# Editing a nanobody against an NlpC family hydrolase

The surface covered by this nanobody consists of a short helix, neighbouring loops and the edge of a strand, with small, hydrophobic and basic side chains close together. It belongs to a cell wall-associated NlpC family hydrolase from Streptosporangiaceae, possibly one domain of a larger protein. All structures and binding outcomes here were computed rather than measured.

Target: MARQKVKARKAVSVAKNQVGDPYRYGATGPGSFDCSGLVQYAWKKAGVKLPRVAASQFARIRNKVSWRNLQPGDLMFFRGLGHVGMYVGKGKMVHSPRTGERVRIDKLGGWRRASFVGAVRPGM

Starting nanobody: QVQLVESGGGLVRTGGSLRLSCAASGSTSSILFAKWYRQAPGLQREWIATILKGLKNIYASSVEGRFTGSRENEETVYLYLNNLEPEDTAVYYCEVEFDDTEETYWGQGTQVTVSS

The two are predicted to dock like this:
Amino acid sequence: MARQKVKARKAVSVAKNQVGDPYRYGATGPGSFDCSGLVQYAWKKAGVKLPRVAASQFARIRNKVSWRNLQPGDLMFFRGLGHVGMYVGKGKMVHSPRTGERVRIDKLGGWRRASFVGAVRPGM
Amino acid sequence: QVQLVESGGGLVRTGGSLRLSCAASGSTSSILFAKWYRQAPGLQREWIATILKGLKNIYASSVEGRFTGSRENEETVYLYLNNLEPEDTAVYYCEVEFDDTEETYWGQGTQVTVSS
Repeated sequence: MARQKVKARKAVSVAKNQVGDPYRYGATGPGSFDCSGLVQYAWKKAGVKLPRVAASQFARIRNKVSWRNLQPGDLMFFRGLGHVGMYVGKGKMVHSPRTGERVRIDKLGGWRRASFVGAVRPGM
Repeated sequence: QVQLVESGGGLVRTGGSLRLSCAASGSTSSILFAKWYRQAPGLQREWIATILKGLKNIYASSVEGRFTGSRENEETVYLYLNNLEPEDTAVYYCEVEFDDTEETYWGQGTQVTVSS
């Protein structure tokens, strides 16, 4: 528990430090990221290796987390496992959204709750 | 050596049903997930369903309630298409990842044509 929380804090910090970096399909950093590449990069810096693609991240990380139990560092999945971001606390997520956009922090409301598929907790 | 074959497409009237199959050969591992896509003429490929090992299936809103995925066995998944409409006309593809590798594999597609 405490070791996982230390790693999660590191992953969150690394992911937040990428705010402003461009989205690039297939990119895993540094400097540019697709959605699953950002979270993979951040958790790698925290010492946890994640699968490359969002669907694999959801399928292979066994610790599933409900919306109500989200903690900073948890990976959140949307749109049929086509998109992933990292929960950073206080109802916010850091993610690399899509081509033409940059890594950013968004509030988790409205359509994001509606398209939410599930979440996982790495580092357990 | 792994080969994926989609099958079960065909010509059907509006309101009809089809069962699509995505079958793997040459693998000794089980399907971790299968994602179903479709591509209509002149349009971009659209994700429609994800069949997951040991978890609930996920559907695009455009097909939810009409399409149902299921797992036949370790190497085969189905997609049941019900209440078909002309707008469902497309080539249907599956993308599969197995338990023992992070590589994904695609089939060649199966044509579904829904006549009005």

Numbering runs sequentially along each chain, with no antibody scheme. Every edit was made in the nanobody, on the running best.

## L55D

Introducing L55D lowered the predicted affinity. In CDR2, Leu55 had packed against the target's Phe58 and Lys64. Aspartate formed a salt bridge with Lys64 but lost the Phe58 contact, and an exposed ion pair probably could not repay that hydrophobic packing.

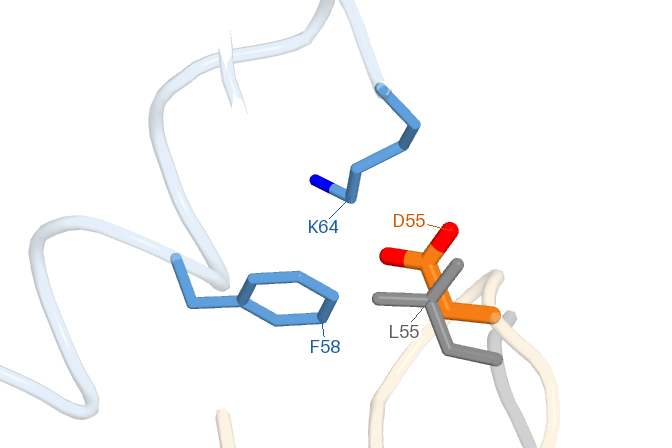
L55D beside target Phe58 and Lys64, with the old side chain gray, the new one orange and target residues blue. These views use one predicted model apiece and draw its polar contacts as dashes; the text counts only contacts that most of the models share.

## E97K and F98D

With E97K and F98D in place, modelled binding was far worse, and the nanobody had no reliable placement. In CDR3, Glu97 had made a hydrogen bond to target Ser56 and a salt bridge to Arg60, which the Phe98 backbone also bonded. Lysine could repel that arginine, while aspartate might unsettle the loop.

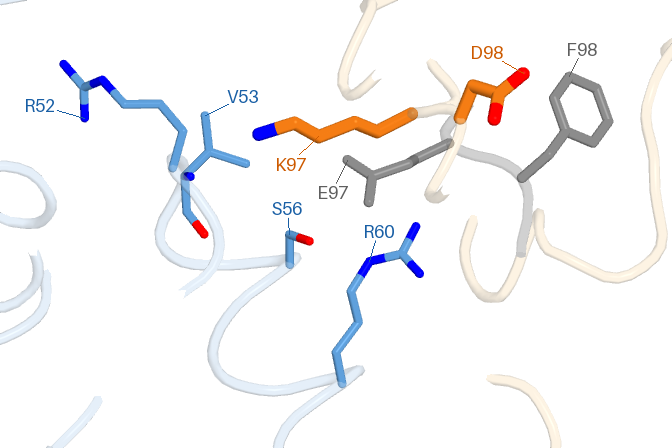
E97K and F98D laid onto the earlier pose, near target Ser56 and Arg60.

## F33S and F98Y

The predicted effect of F33S with F98Y was strongly unfavorable, leaving the binding mode uncertain. Phe33 in CDR1 had rested on target Ala55 and Ser56, a patch that serine is probably too small to cover. Tyrosine at 98 looks milder, but the edits were not separated.

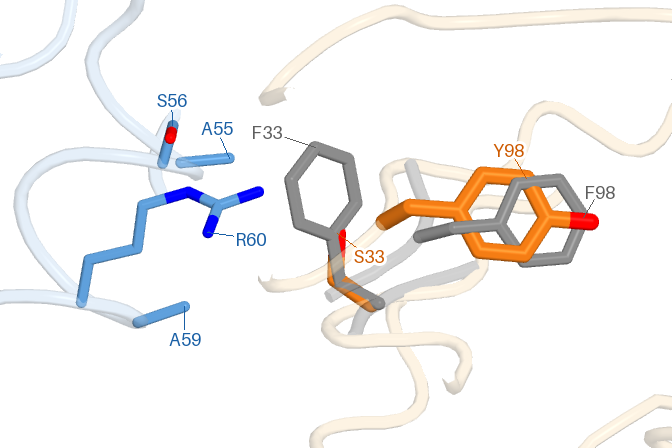
F33S and F98Y laid onto the earlier pose, near target Ala55, Ser56 and Arg60.

## D99L

Introducing D99L left predicted affinity about the same. Aspartate and leucine at this CDR3 position both bonded to target Arg60 through the backbone, which likely explains why the charge was dispensable. The starting design remained the running best.

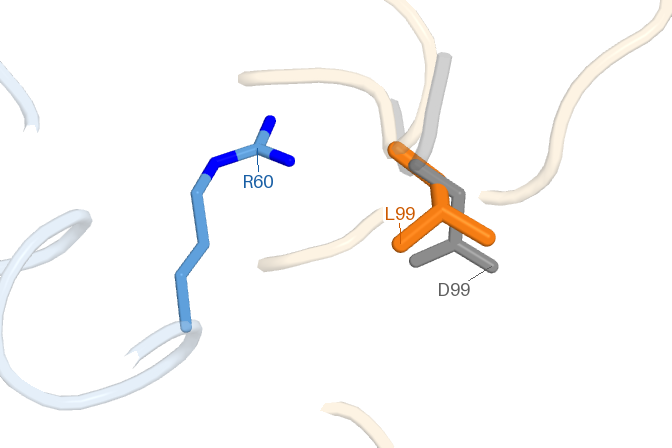
D99L beside target Arg60.

## L32G

With L32G, the target was predicted to be engaged far less well, in no dependable orientation. Leu32 in CDR1 had lain against target Ala59 and Arg60. Glycine removes that nonpolar cover and may also loosen the loop.

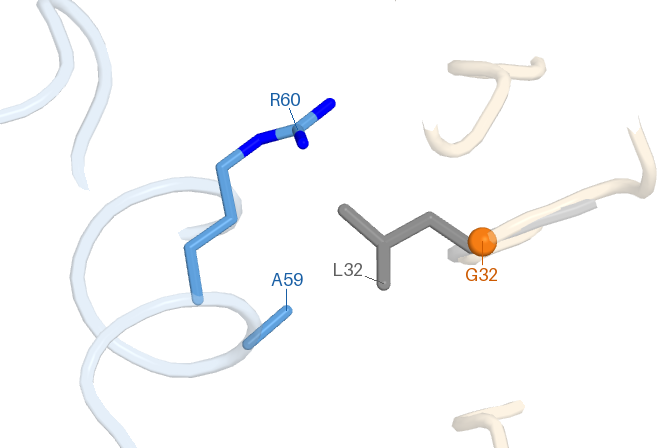
L32G laid onto the earlier pose, near target Ala59 and Arg60.

## F33Y and T101S

The computed effect of F33Y with T101S was favorable. Tyr33 kept the ring against target Ala55 and Ser56, and Ser101 in CDR3 kept threonine's backbone bond to Arg60. The nanobody's Leu52 lost contact with target Phe58. These contacts do not explain the gain, and neither edit can be credited alone. Both were carried forward.

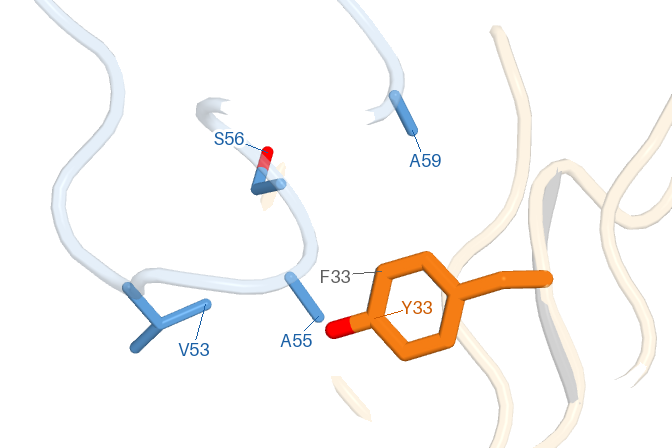
F33Y beside target Ala55, Ser56 and Ala59.

## Y33K and E102K

Introducing Y33K and E102K sharply lowered predicted affinity and left the complex poorly defined. Tyr33 had covered target Ala55 and Ser56, while Glu102 in CDR3 had touched Pro51 and bonded to the Arg52 backbone. Two lysines plausibly disrupted those contacts while adding positive charge near a basic surface.

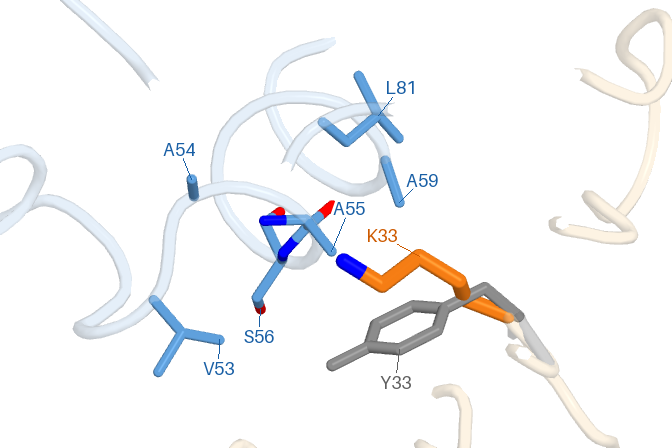
Y33K laid onto the earlier pose, near target Ala55 and Ser56.

## E97W and S101Q

With E97W and S101Q, modelled binding fell far below the running best, without a trustworthy pose. Tryptophan is bulky and cannot reproduce Glu97's salt bridge to target Arg60. Ser101 had bonded to that arginine through its backbone, so glutamine seems the lesser suspect.

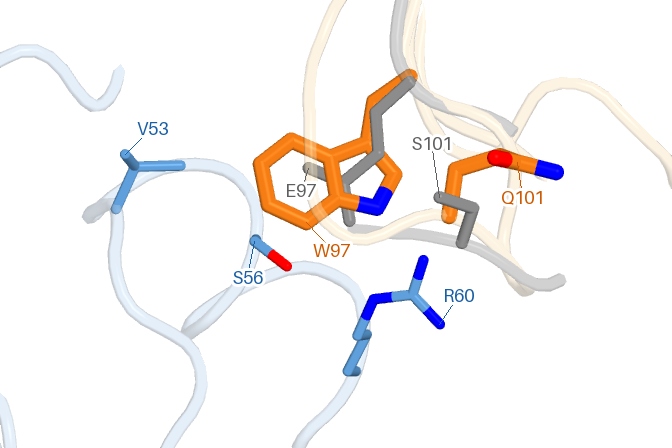
E97W and S101Q laid onto the earlier pose, near target Ser56 and Arg60.

## L52R and F98E

L52R with F98E had a strongly unfavorable predicted effect, and no clear docking emerged. Leu52 in CDR2 had packed against target Leu81, an awkward neighbour for a charged arginine. Glutamate could in principle keep Phe98's backbone bond to Arg60, but losing the ring may have altered CDR3.

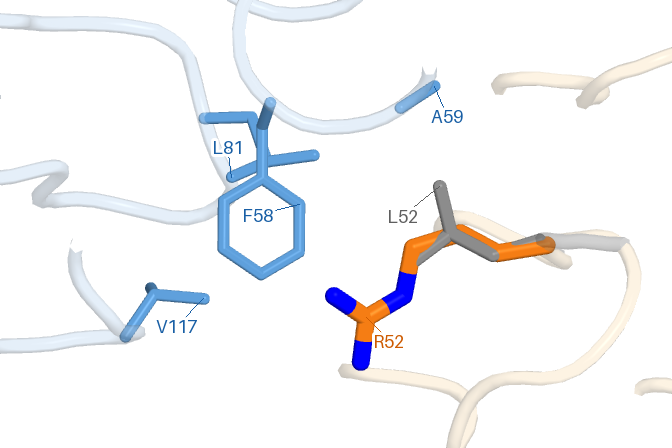
L52R laid onto the earlier pose, near target Phe58 and Leu81.

## Y33V

Introducing Y33V greatly reduced predicted affinity. Where tyrosine had packed against target Ala55 and Ser56, valine only grazed Ala55 and Ala59, although the nanobody's Leu52 regained target Phe58. This single edit suggests that position 33 needs an aromatic ring's reach and breadth.

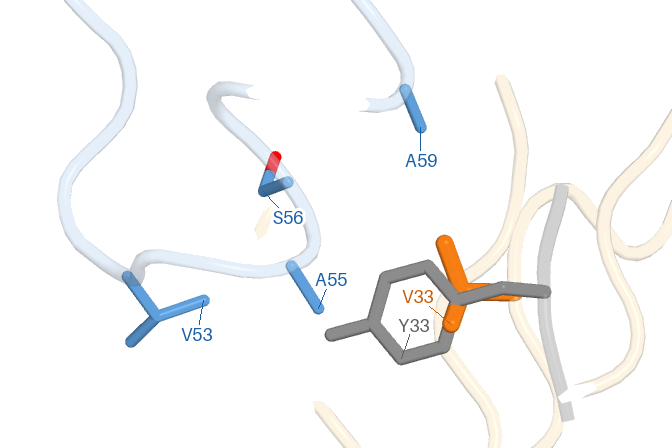
Y33V beside target Ala55, Ser56 and Ala59.

## Y33F and L52T

With Y33F and L52T, predicted engagement was far weaker and the pose was unreliable. Phenylalanine had covered target Ala55 and Ser56 in the starting design, so suspicion falls more on threonine, which is shorter and more polar than the leucine that met target Leu81. Losing the tyrosine hydroxyl may also have mattered.

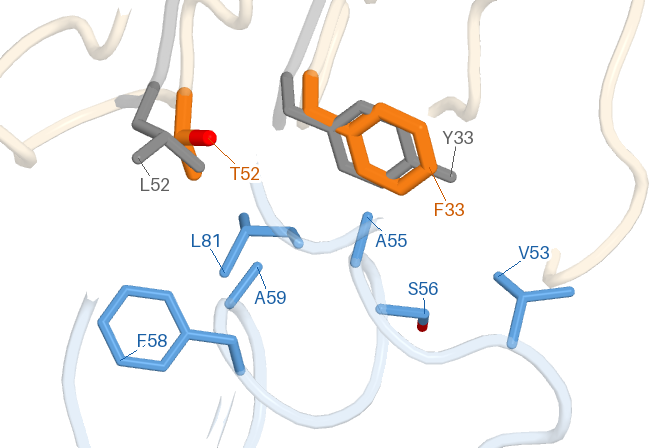
Y33F and L52T near target Ala55, Ser56, Phe58 and Leu81.

## T50W and E97A

The modelled effect of T50W with E97A was a large loss, with no convincing placement. Thr50 in CDR2 had only brushed target Gly80 and Leu81. Tryptophan may have overfilled that space, but alanine also removed the carboxylate that held target Ser56 and Arg60, so the cause is ambiguous.

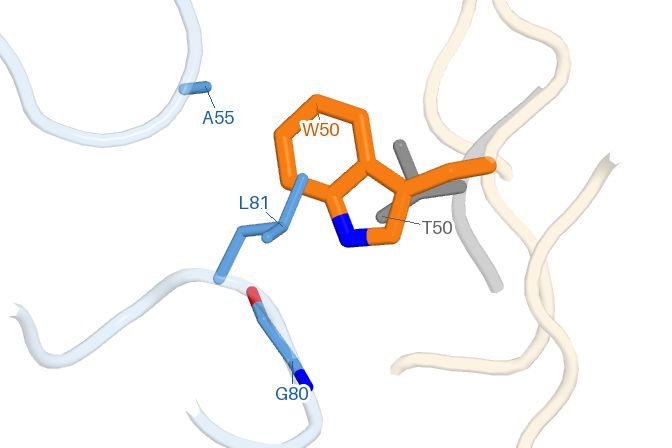
T50W near target Ala55, Gly80 and Leu81.

## E97I

Introducing E97I alone cut predicted affinity severely and left the orientation unresolved. Isoleucine can make neither of glutamate's polar bonds to target Ser56 and Arg60, and probably puts nonpolar bulk against groups that need partners.

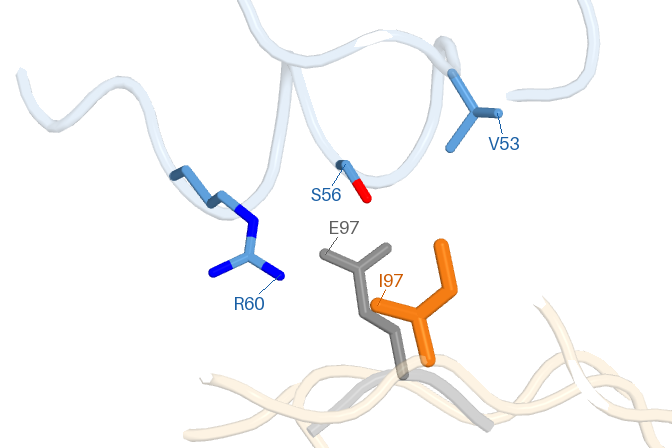
E97I near target Ser56 and Arg60.

## L32V and L52Y

With L32V and L52Y, computed binding was much poorer, and the model could not settle on a pose. Valine may fall short of target Ala59 and Arg60, which Leu32 had reached. Tyrosine may crowd the spot where Leu52 met target Leu81.

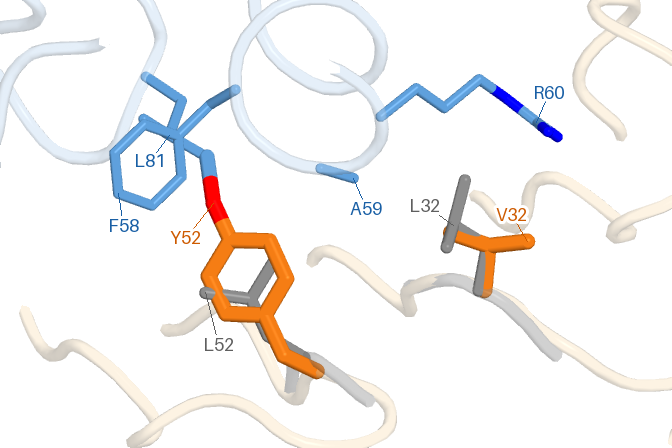
L32V and L52Y near target Phe58, Ala59, Arg60 and Leu81.

## E97G and D99I

The predicted effect of E97G with D99I was unfavorable. Gly97 made no lasting target contact, while Ile99 kept the backbone bond to Arg60. The nanobody's Leu32 picked up target Ser56 and its Leu52 regained Phe58, but its Glu102 lost Pro51.

Given the neutral D99L result, the missing glutamate is the likelier cause. The loss was smaller than with other replacements at 97, perhaps because glycine let the loop adjust.

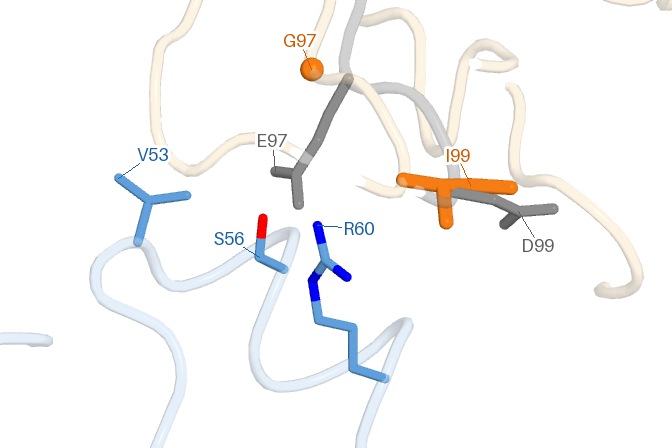
E97G and D99I near target Ser56 and Arg60.

## T50Y

Introducing T50Y raised predicted affinity. Threonine had scarcely reached target Gly80 and Leu81, whereas tyrosine packed against Leu81. The ring likely filled underused space beside that hydrophobic side chain, and the edit was kept.

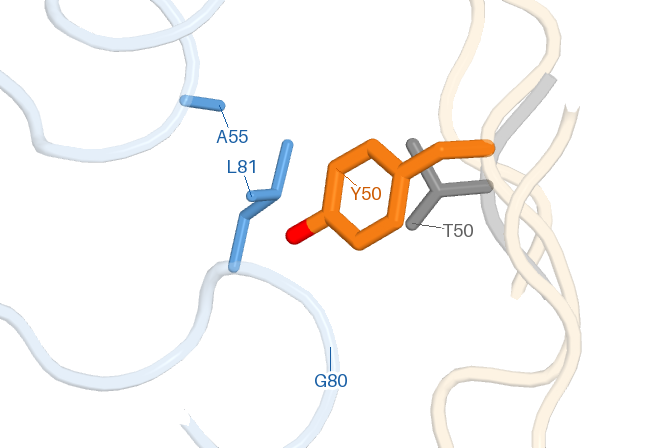
T50Y beside target Ala55, Gly80 and Leu81.

## What this target wants from a binder

The best design overall carried F33Y, T50Y and S101 in place of threonine (T101S). It was predicted to bind far better than the start, with moderate confidence in its interface.

Final nanobody: QVQLVESGGGLVRTGGSLRLSCAASGSTSSILYAKWYRQAPGLQREWIAYILKGLKNIYASSVEGRFTGSRENEETVYLYLNNLEPEDTAVYYCEVEFDDSEETYWGQGTQVTVSS

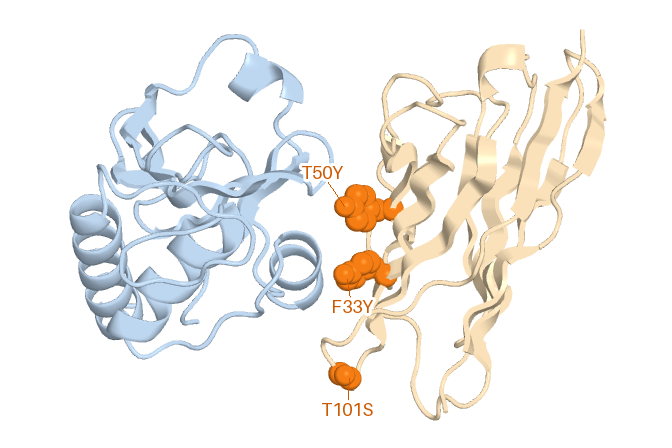
The final complex, with the target pale blue, the nanobody pale orange and side chains that differ from the start as orange spheres.

On the target's helix, the predictions favor glutamate at binder position 97 for Ser56 and Arg60, leucine at 32 over Ala59 and Arg60, and an aromatic ring at 33 over Ala55. Binder residues 98, 99 and 101 hold Arg60 through their backbones. Position 99 tolerated leucine, whereas every design replacing Phe98 lost heavily, though always alongside another edit. The binder's Glu102 extends this polar edge to target Pro51 and Arg52.

Beside the helix, the predictions favor hydrophobic cover: binder Tyr50 on target Leu81, and binder Leu52 and Leu55 on target Phe58. Two unedited binder residues complete the surface, with Ile58 on target Leu81 and Val117, and framework Trp47 on target Arg79 and Gly80.

The predictions argue against shrinking binder residues 32 or 33, removing the acid at 97, or trading the packing at 55 for a salt bridge. Added positive charge and replacements of Leu52 also fared badly, though only paired edits tested them.